# An antibody Fv against a helical face of anthranilate phosphoribosyltransferase

The surface covered by the binder was mostly helical, with a short stretch of loop. It belonged to anthranilate phosphoribosyltransferase from Cyanophyceae, possibly a single domain of it.

Target: MQSGTPTHSMPLEELIEQILNSHSITRDEEHRLVSALSGSIAMDEDLQAAIQRIFYGMRHGLLNVVD

Starting Fv: VH: QVQLVQSGAEVKKPGSSVKVSCKASGGTSNAKAVSWVRQAPGQGLEWMGWILMKVDRTNYAQKFQGRVIITADESSNTAYMELNSLKSEDTAVYYCAKAIFEDDPDDDSIYTPILIIWGQGTMVTVSS VL: DIVLTQTPLSLPVSLGDQASISCRSSQSLLDSNGNPYYHWYLQKPGQSPKLLIYKASNRESGVPDRFSGSGSGTDFTLKISRVEAEDLGVYFCSQGLGLDPVTFGAGTKLELK

Modelled complex:
Amino acid sequence: MQSGTPTHSMPLEELIEQILNSHSITRDEEHRLVSALSGSIAMDEDLQAAIQRIFYGMRHGLLNVVD
Amino acid sequence: QVQLVQSGAEVKKPGSSVKVSCKASGGTSNAKAVSWVRQAPGQGLEWMGWILMKVDRTNYAQKFQGRVIITADESSNTAYMELNSLKSEDTAVYYCAKAIFEDDPDDDSIYTPILIIWGQGTMVTVSS
Amino acid sequence: DIVLTQTPLSLPVSLGDQASISCRSSQSLLDSNGNPYYHWYLQKPGQSPKLLIYKASNRESGVPDRFSGSGSGTDFTLKISRVEAEDLGVYFCSQGLGLDPVTFGAGTKLELK
């Protein structure tokens, strides 16, 4: 049903929750998180903290990085 | 208006290391990525690596893996590039550049880093 | 790595000429949503590179409308409708996506005949 829908169309908050719940992140999802942190638009502090938690998990092997 | 100011020129001997600084002034508090690019005399541009400062996430070009260390001090808005085991082939101008990803509410697929602001360059000469 | 091939490497012109600079990529430079991830930089003599055109066809602030970018995801062109002295320098095409390595073309030197 949702097959073929780009991950990028999912709201950022929902994407973050999905990553944290599944303990998995794809390259495209990582690219989107990088874009969000690097954008010129200010980001809500709670969202920044959640993204930092995901990157912490990647650095320490707490998340599975998949293709 | 953001400006990137780099440390001054350096003359180094083969086998030594160099650490170039890149300080942002007039910038915003938003999370930013800093890229390092070098240019040997009369040559083109060569990407070395980058850092996403907010999360201390780095990526290095394969050619420099193991010799380059990119770090950042977010509190001073300064990025650093350290290149170890210098060779004469490392003689080049080293640039830092601020990479951003443009967000557009009507276009949700902006993933490409854009090197919008470049430092003045730091000449590193490696000679015996 | 994605290879970018620029042609020509040297482009002698007279002021007022139209100039055309080509870049060819070893693979498509459109992301999964169809957005281009290639850019053009200009390095004037003695200066740092500066962003000229981003995402194929968008001019950076302050770039005159005589500059235009076009093309597909594998073959793309930078055109200057009437070359002025301030346009002389080396033009680099570039690509990058997310955390992937950034690559540059070898550069095209725009110079007076």

All structures and outcomes were computed by comparing modelled interfaces, not measured. H: and L: mark the binder's heavy and light chains, each numbered sequentially; unprefixed residues are the target's. Each variant was built on, and compared with, the incumbent, the best design so far.

## The heavy-chain loops and the central helix

H:Ala31Asn + H:Asp103Leu altered CDR-H1 and CDR-H3 of the starting design, which could not be placed reliably on the target. Predicted affinity stood above that of the start, and the variant became the incumbent. H:Leu103 packed against His31, Arg32 and Ser35, while H:Asn31 made no consistent contact. A nonpolar side chain may have suited this helix better than a carboxylate, but neither substitution was tested alone.

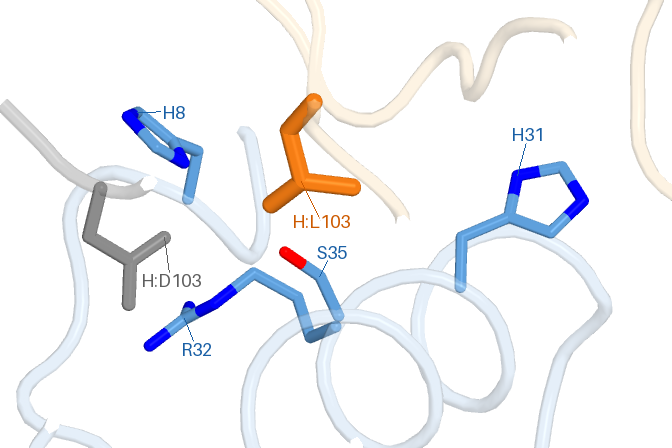
H:Asp103Leu beside His31, Arg32 and Ser35, with the old binder laid onto the new pose, the old side chain gray, the new one orange and target residues blue. In every panel, a dashed line is a polar contact in that particular model; the text follows the consensus of the predictions, so the two can differ.

## CDR-H2 and the surface around Leu37

H:Val55Tyr + H:Arg57Lys replaced a valine that packed against Leu37, Gln52 and Phe55, its backbone hydrogen-bonded to Arg59, and an arginine that formed a salt bridge with Glu30 and lay against Phe55. Predicted affinity fell sharply. No reliable binding arrangement remained. Tyrosine may have been too bulky, or lysine a poor replacement for the flat guanidinium group.

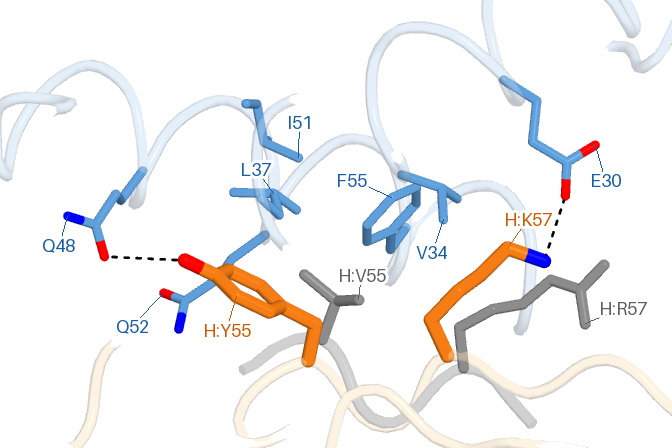
H:Val55Tyr + H:Arg57Lys with Glu30, Leu37, Gln52 and Phe55.

H:Leu52Gln + H:Asp56Trp changed a leucine resting on Val34 and Leu37 and an aspartate that grazed Arg59. Per the model, the pair severely impaired recognition. The binder's placement again became uncertain, perhaps because a polar amide faced nonpolar residues or because the large indole did not fit.

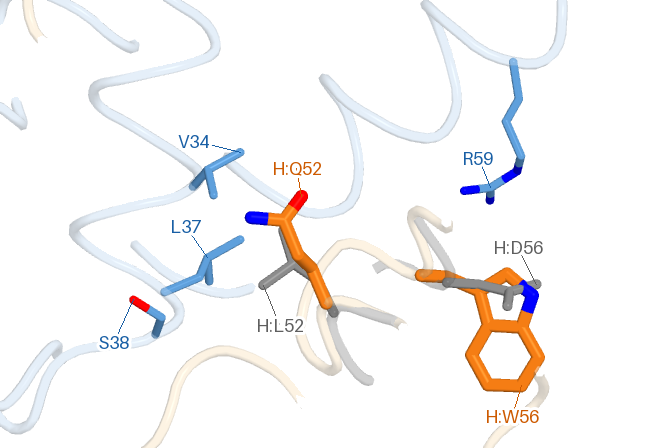
H:Leu52Gln + H:Asp56Trp laid onto the incumbent's pose, with Val34, Leu37 and Arg59.

H:Lys54Leu replaced a lysine that touched and hydrogen-bonded to Gln48, with a backbone hydrogen bond to Gln52. The modelled variant was a stronger binder and became the incumbent. Leucine kept the backbone bond and packed against Leu37, Gln48 and Gln52. Broader packing apparently outweighed the lost hydrogen bond to Gln48.

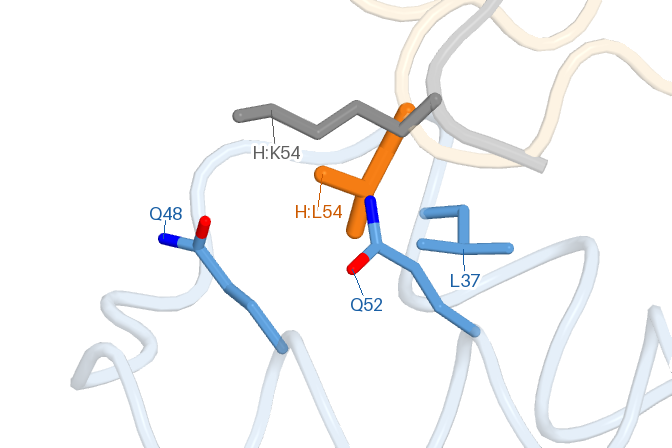
H:Lys54Leu with Leu37, Gln48 and Gln52.

## Contacts from His31 to Ser38

H:Leu103Ile + L:Leu99Thr altered the leucine covering His31, Arg32 and Ser35 and a CDR-L3 leucine touching Val34. The pair was strongly unfavorable to predicted binding. Isoleucine retained all three partners, but threonine lost Val34, and H:Asp108 lost its hydrogen bond to the His8 backbone. The missing light-chain contact was a plausible cause, although branching at H:103 could also have mattered.

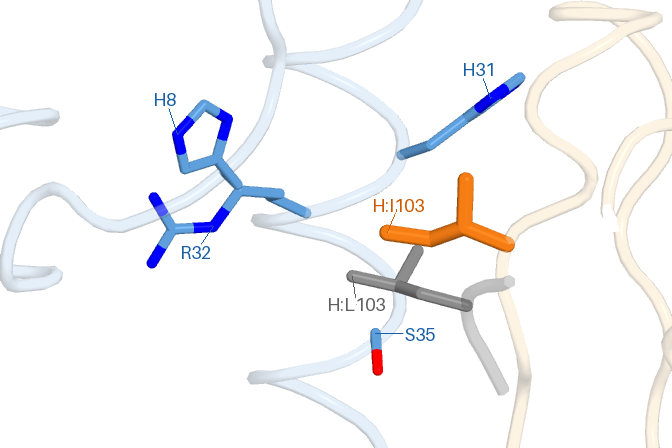
H:Leu103Ile with His8, His31, Arg32 and Ser35.

H:Phe101Arg replaced a CDR-H3 residue that packed on Val34 and Ser38 and made backbone hydrogen bonds to Ser35 and Ser38. According to the prediction, the binder became far worse at holding the target. It shifted, with the arginine's backbone bonding to Ser40, H:Pro105 reaching Ile41 and H:Asp106 reaching Pro11 and Leu12. These contacts apparently could not replace an aromatic ring seated on Val34.

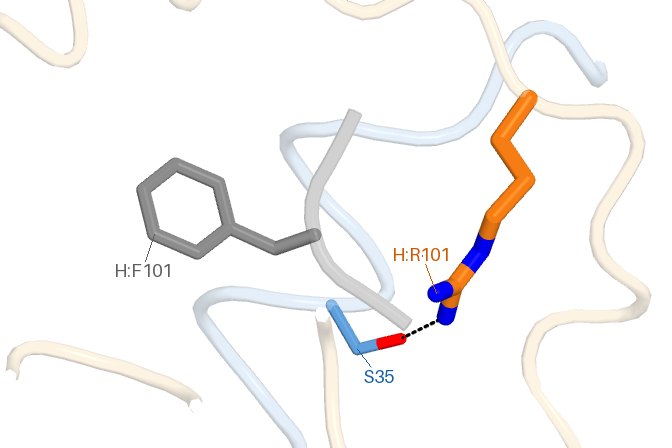
H:Phe101Arg near Ser35, with the old binder laid onto the new pose.

H:Leu52Val + H:Glu102Lys shortened the leucine spanning Val34 and Leu37 and reversed the charge of a CDR-H3 residue that brushed Ser35. Computed affinity stood below the incumbent's. Valine reached only Val34, and lysine had no lasting partner. The binder moved, gaining a hydrogen bond from H:Lys32 to Gln48 but losing others to Ser38 and His8. Lost reach toward Leu37 may have contributed, though the charge reversal could not be excluded.

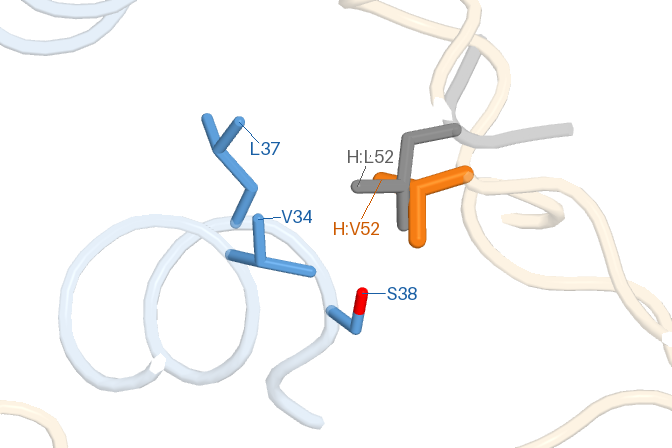
H:Leu52Val with Val34, Leu37 and Ser38.

## CDR-H3 and its neighbors, from Thr7 to Leu37

H:Asp107Ser changed an aspartate in marginal contact with His8. Predicted affinity held roughly steady, and the incumbent stayed. Serine made no consistent contact, suggesting that this side chain contributed little.

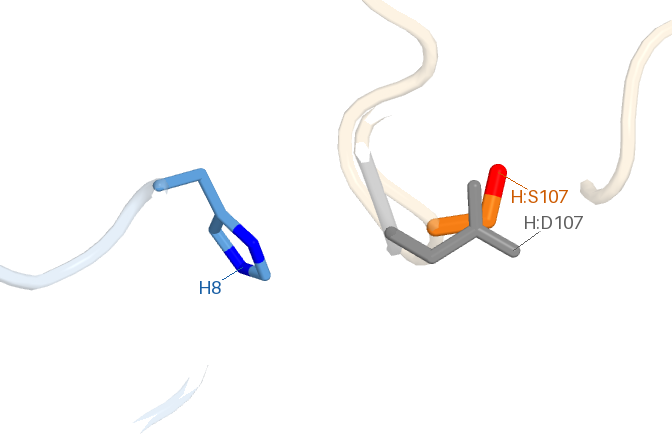
H:Asp107Ser near His8.

H:Ile110Phe enlarged a residue packed against His31 and Val34. Per the model, it impaired recognition. The ring held neither contact, and the bond from H:Asp108 to the His8 backbone disappeared. The site probably suited isoleucine's shape better than a rigid ring.

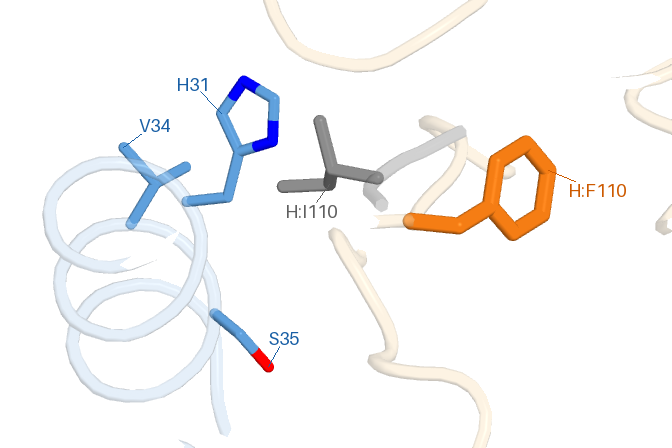
H:Ile110Phe with His31, Val34 and Ser35.

H:Asp108Tyr replaced an aspartate that hydrogen-bonded to Thr7 and His8 and packed against both, as well as Arg32 and the like-charged Asp28. The modelled variant bound about as well as the incumbent and was not kept. Tyrosine preserved the packing and a backbone hydrogen bond to His31, while H:Ile100 gained contact with Gly39. Relief of charge repulsion may have offset the lost hydrogen bonds.

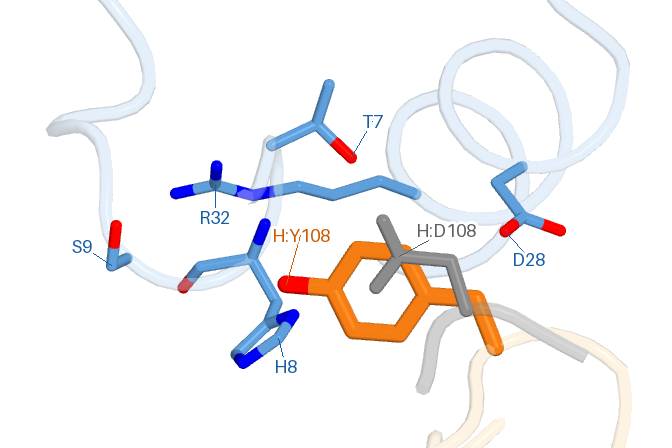
H:Asp108Tyr with Thr7, His8, Asp28 and Arg32.

H:Leu103Val + L:Leu99Arg again changed the leucines over His31, Arg32 and Ser35 and over Val34. The combination was highly unfavorable to predicted binding. Valine only grazed His31, and arginine found no stable partner. Both variants of this pair had lost the light-chain contact with Val34, but both also placed a β-branched residue at H:103, so the cause remained unresolved.

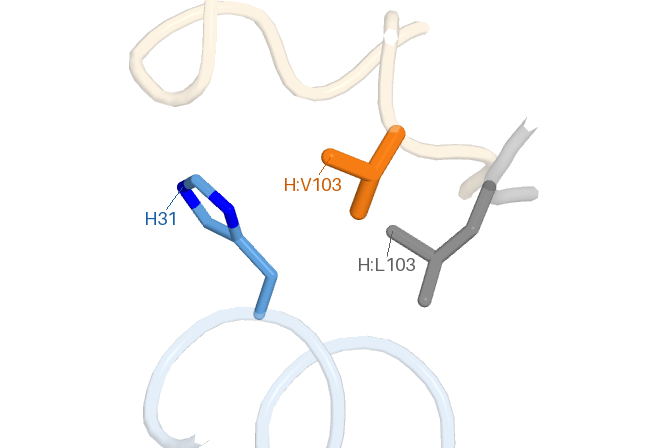
H:Leu103Val near His31, with the old binder laid onto the new pose.

H:Ile110Pro put proline in place of the isoleucine touching His31 and Val34. The binder was predicted to hold the target much less well. Proline retained only His31, and the binder shifted, bringing L:Leu99 onto Glu30 but taking H:Leu52 off Leu37. Like phenylalanine, proline missed Val34, and it may also have distorted the loop.

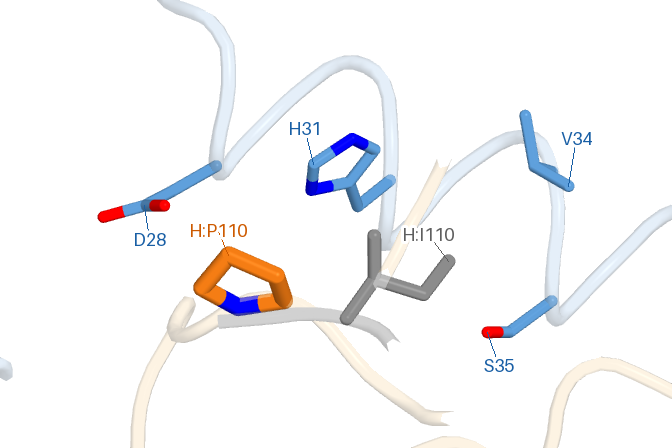
H:Ile110Pro with Asp28, His31, Val34 and Ser35.

H:Tyr111Leu replaced a tyrosine with no consistent target contact. Predicted affinity stood above the incumbent's, and the variant took its place. Leucine packed against His31 and Val34, and L:Leu99 gained Glu30. The added packing probably outweighed two losses, the contact of H:Leu103 with Ser35 and the bond from H:Asp108 to the His8 backbone. That bond, missing from several weaker variants, therefore seemed dispensable.

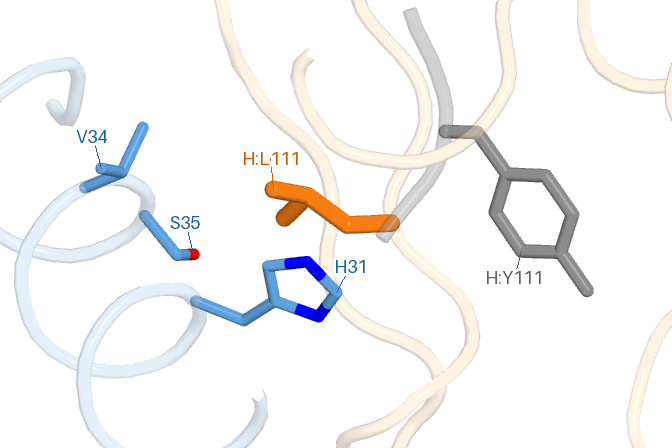
H:Tyr111Leu with His31, Val34 and Ser35.

H:Leu52Ile moved the branch point of the CDR-H2 residue bridging Val34 and Leu37. Computed affinity barely changed, and leucine stayed. Isoleucine kept Leu37, although both it and H:Leu111 lost Val34. Together with the valine variant, this hinted that Leu37 was the more important partner for H:52.

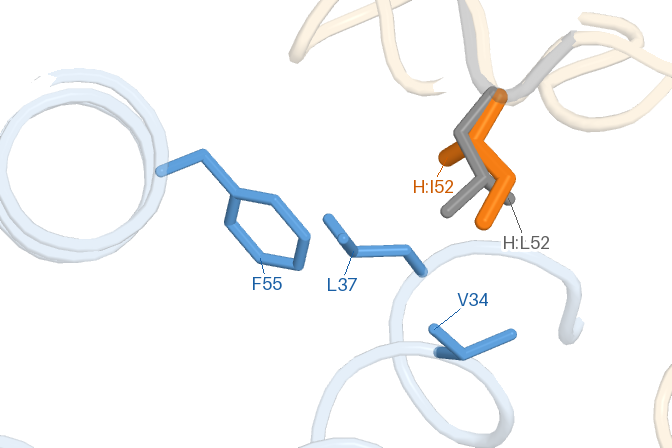
H:Leu52Ile with Val34, Leu37 and Phe55.

H:Asp108Pro replaced the aspartate that hydrogen-bonded to Thr7 and His8 and touched Asp28 and Arg32. Per the model, recognition remained essentially intact, and the incumbent stayed. Proline, like tyrosine, kept contact with His8 and Asp28 and the backbone bond to His31, which perhaps mattered more than side-chain chemistry.

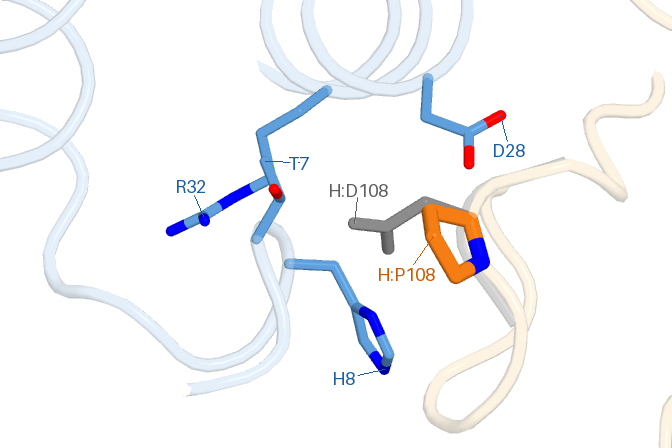
H:Asp108Pro with Thr7, His8, Asp28 and Arg32.

## The whole interface

The best design carried H:Ala31Asn + H:Lys54Leu + H:Asp103Leu + H:Tyr111Leu. Its predicted binding was far better than that of the start, with moderate confidence in the modelled interface.

Final Fv: VH: QVQLVQSGAEVKKPGSSVKVSCKASGGTSNNKAVSWVRQAPGQGLEWMGWILMLVDRTNYAQKFQGRVIITADESSNTAYMELNSLKSEDTAVYYCAKAIFELDPDDDSILTPILIIWGQGTMVTVSS VL: DIVLTQTPLSLPVSLGDQASISCRSSQSLLDSNGNPYYHWYLQKPGQSPKLLIYKASNRESGVPDRFSGSGSGTDFTLKISRVEAEDLGVYFCSQGLGLDPVTFGAGTKLELK

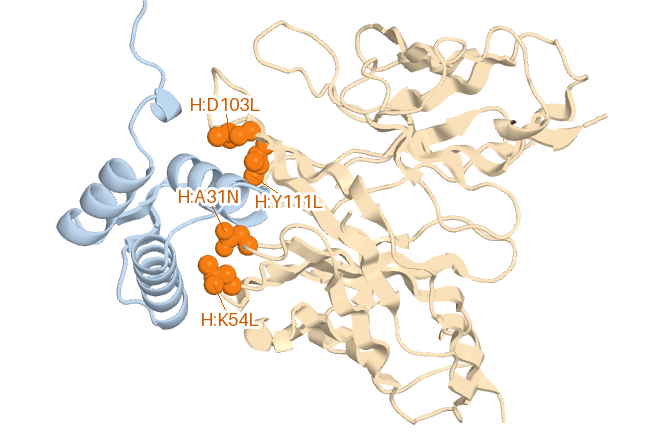
The final complex, with the target pale blue, the binder pale orange and side chains that differ from the start as orange spheres.

The predictions favored nonpolar coverage of His31, Val34 and Leu37. Leucine suited H:54 and H:111, phenylalanine suited H:101, and H:52 accepted leucine or isoleucine. Isoleucine was preferred at H:110, although it was not among the final contacts. Paired substitutions gave less direct support for leucine at H:103 and L:99, valine at H:55, and arginine at H:57 opposite Glu30. H:107 and H:108 tolerated the changes tried.

The predictions disfavored arginine at H:101, phenylalanine or proline at H:110, and combinations that put polar or charged side chains in place of the leucines on Val34.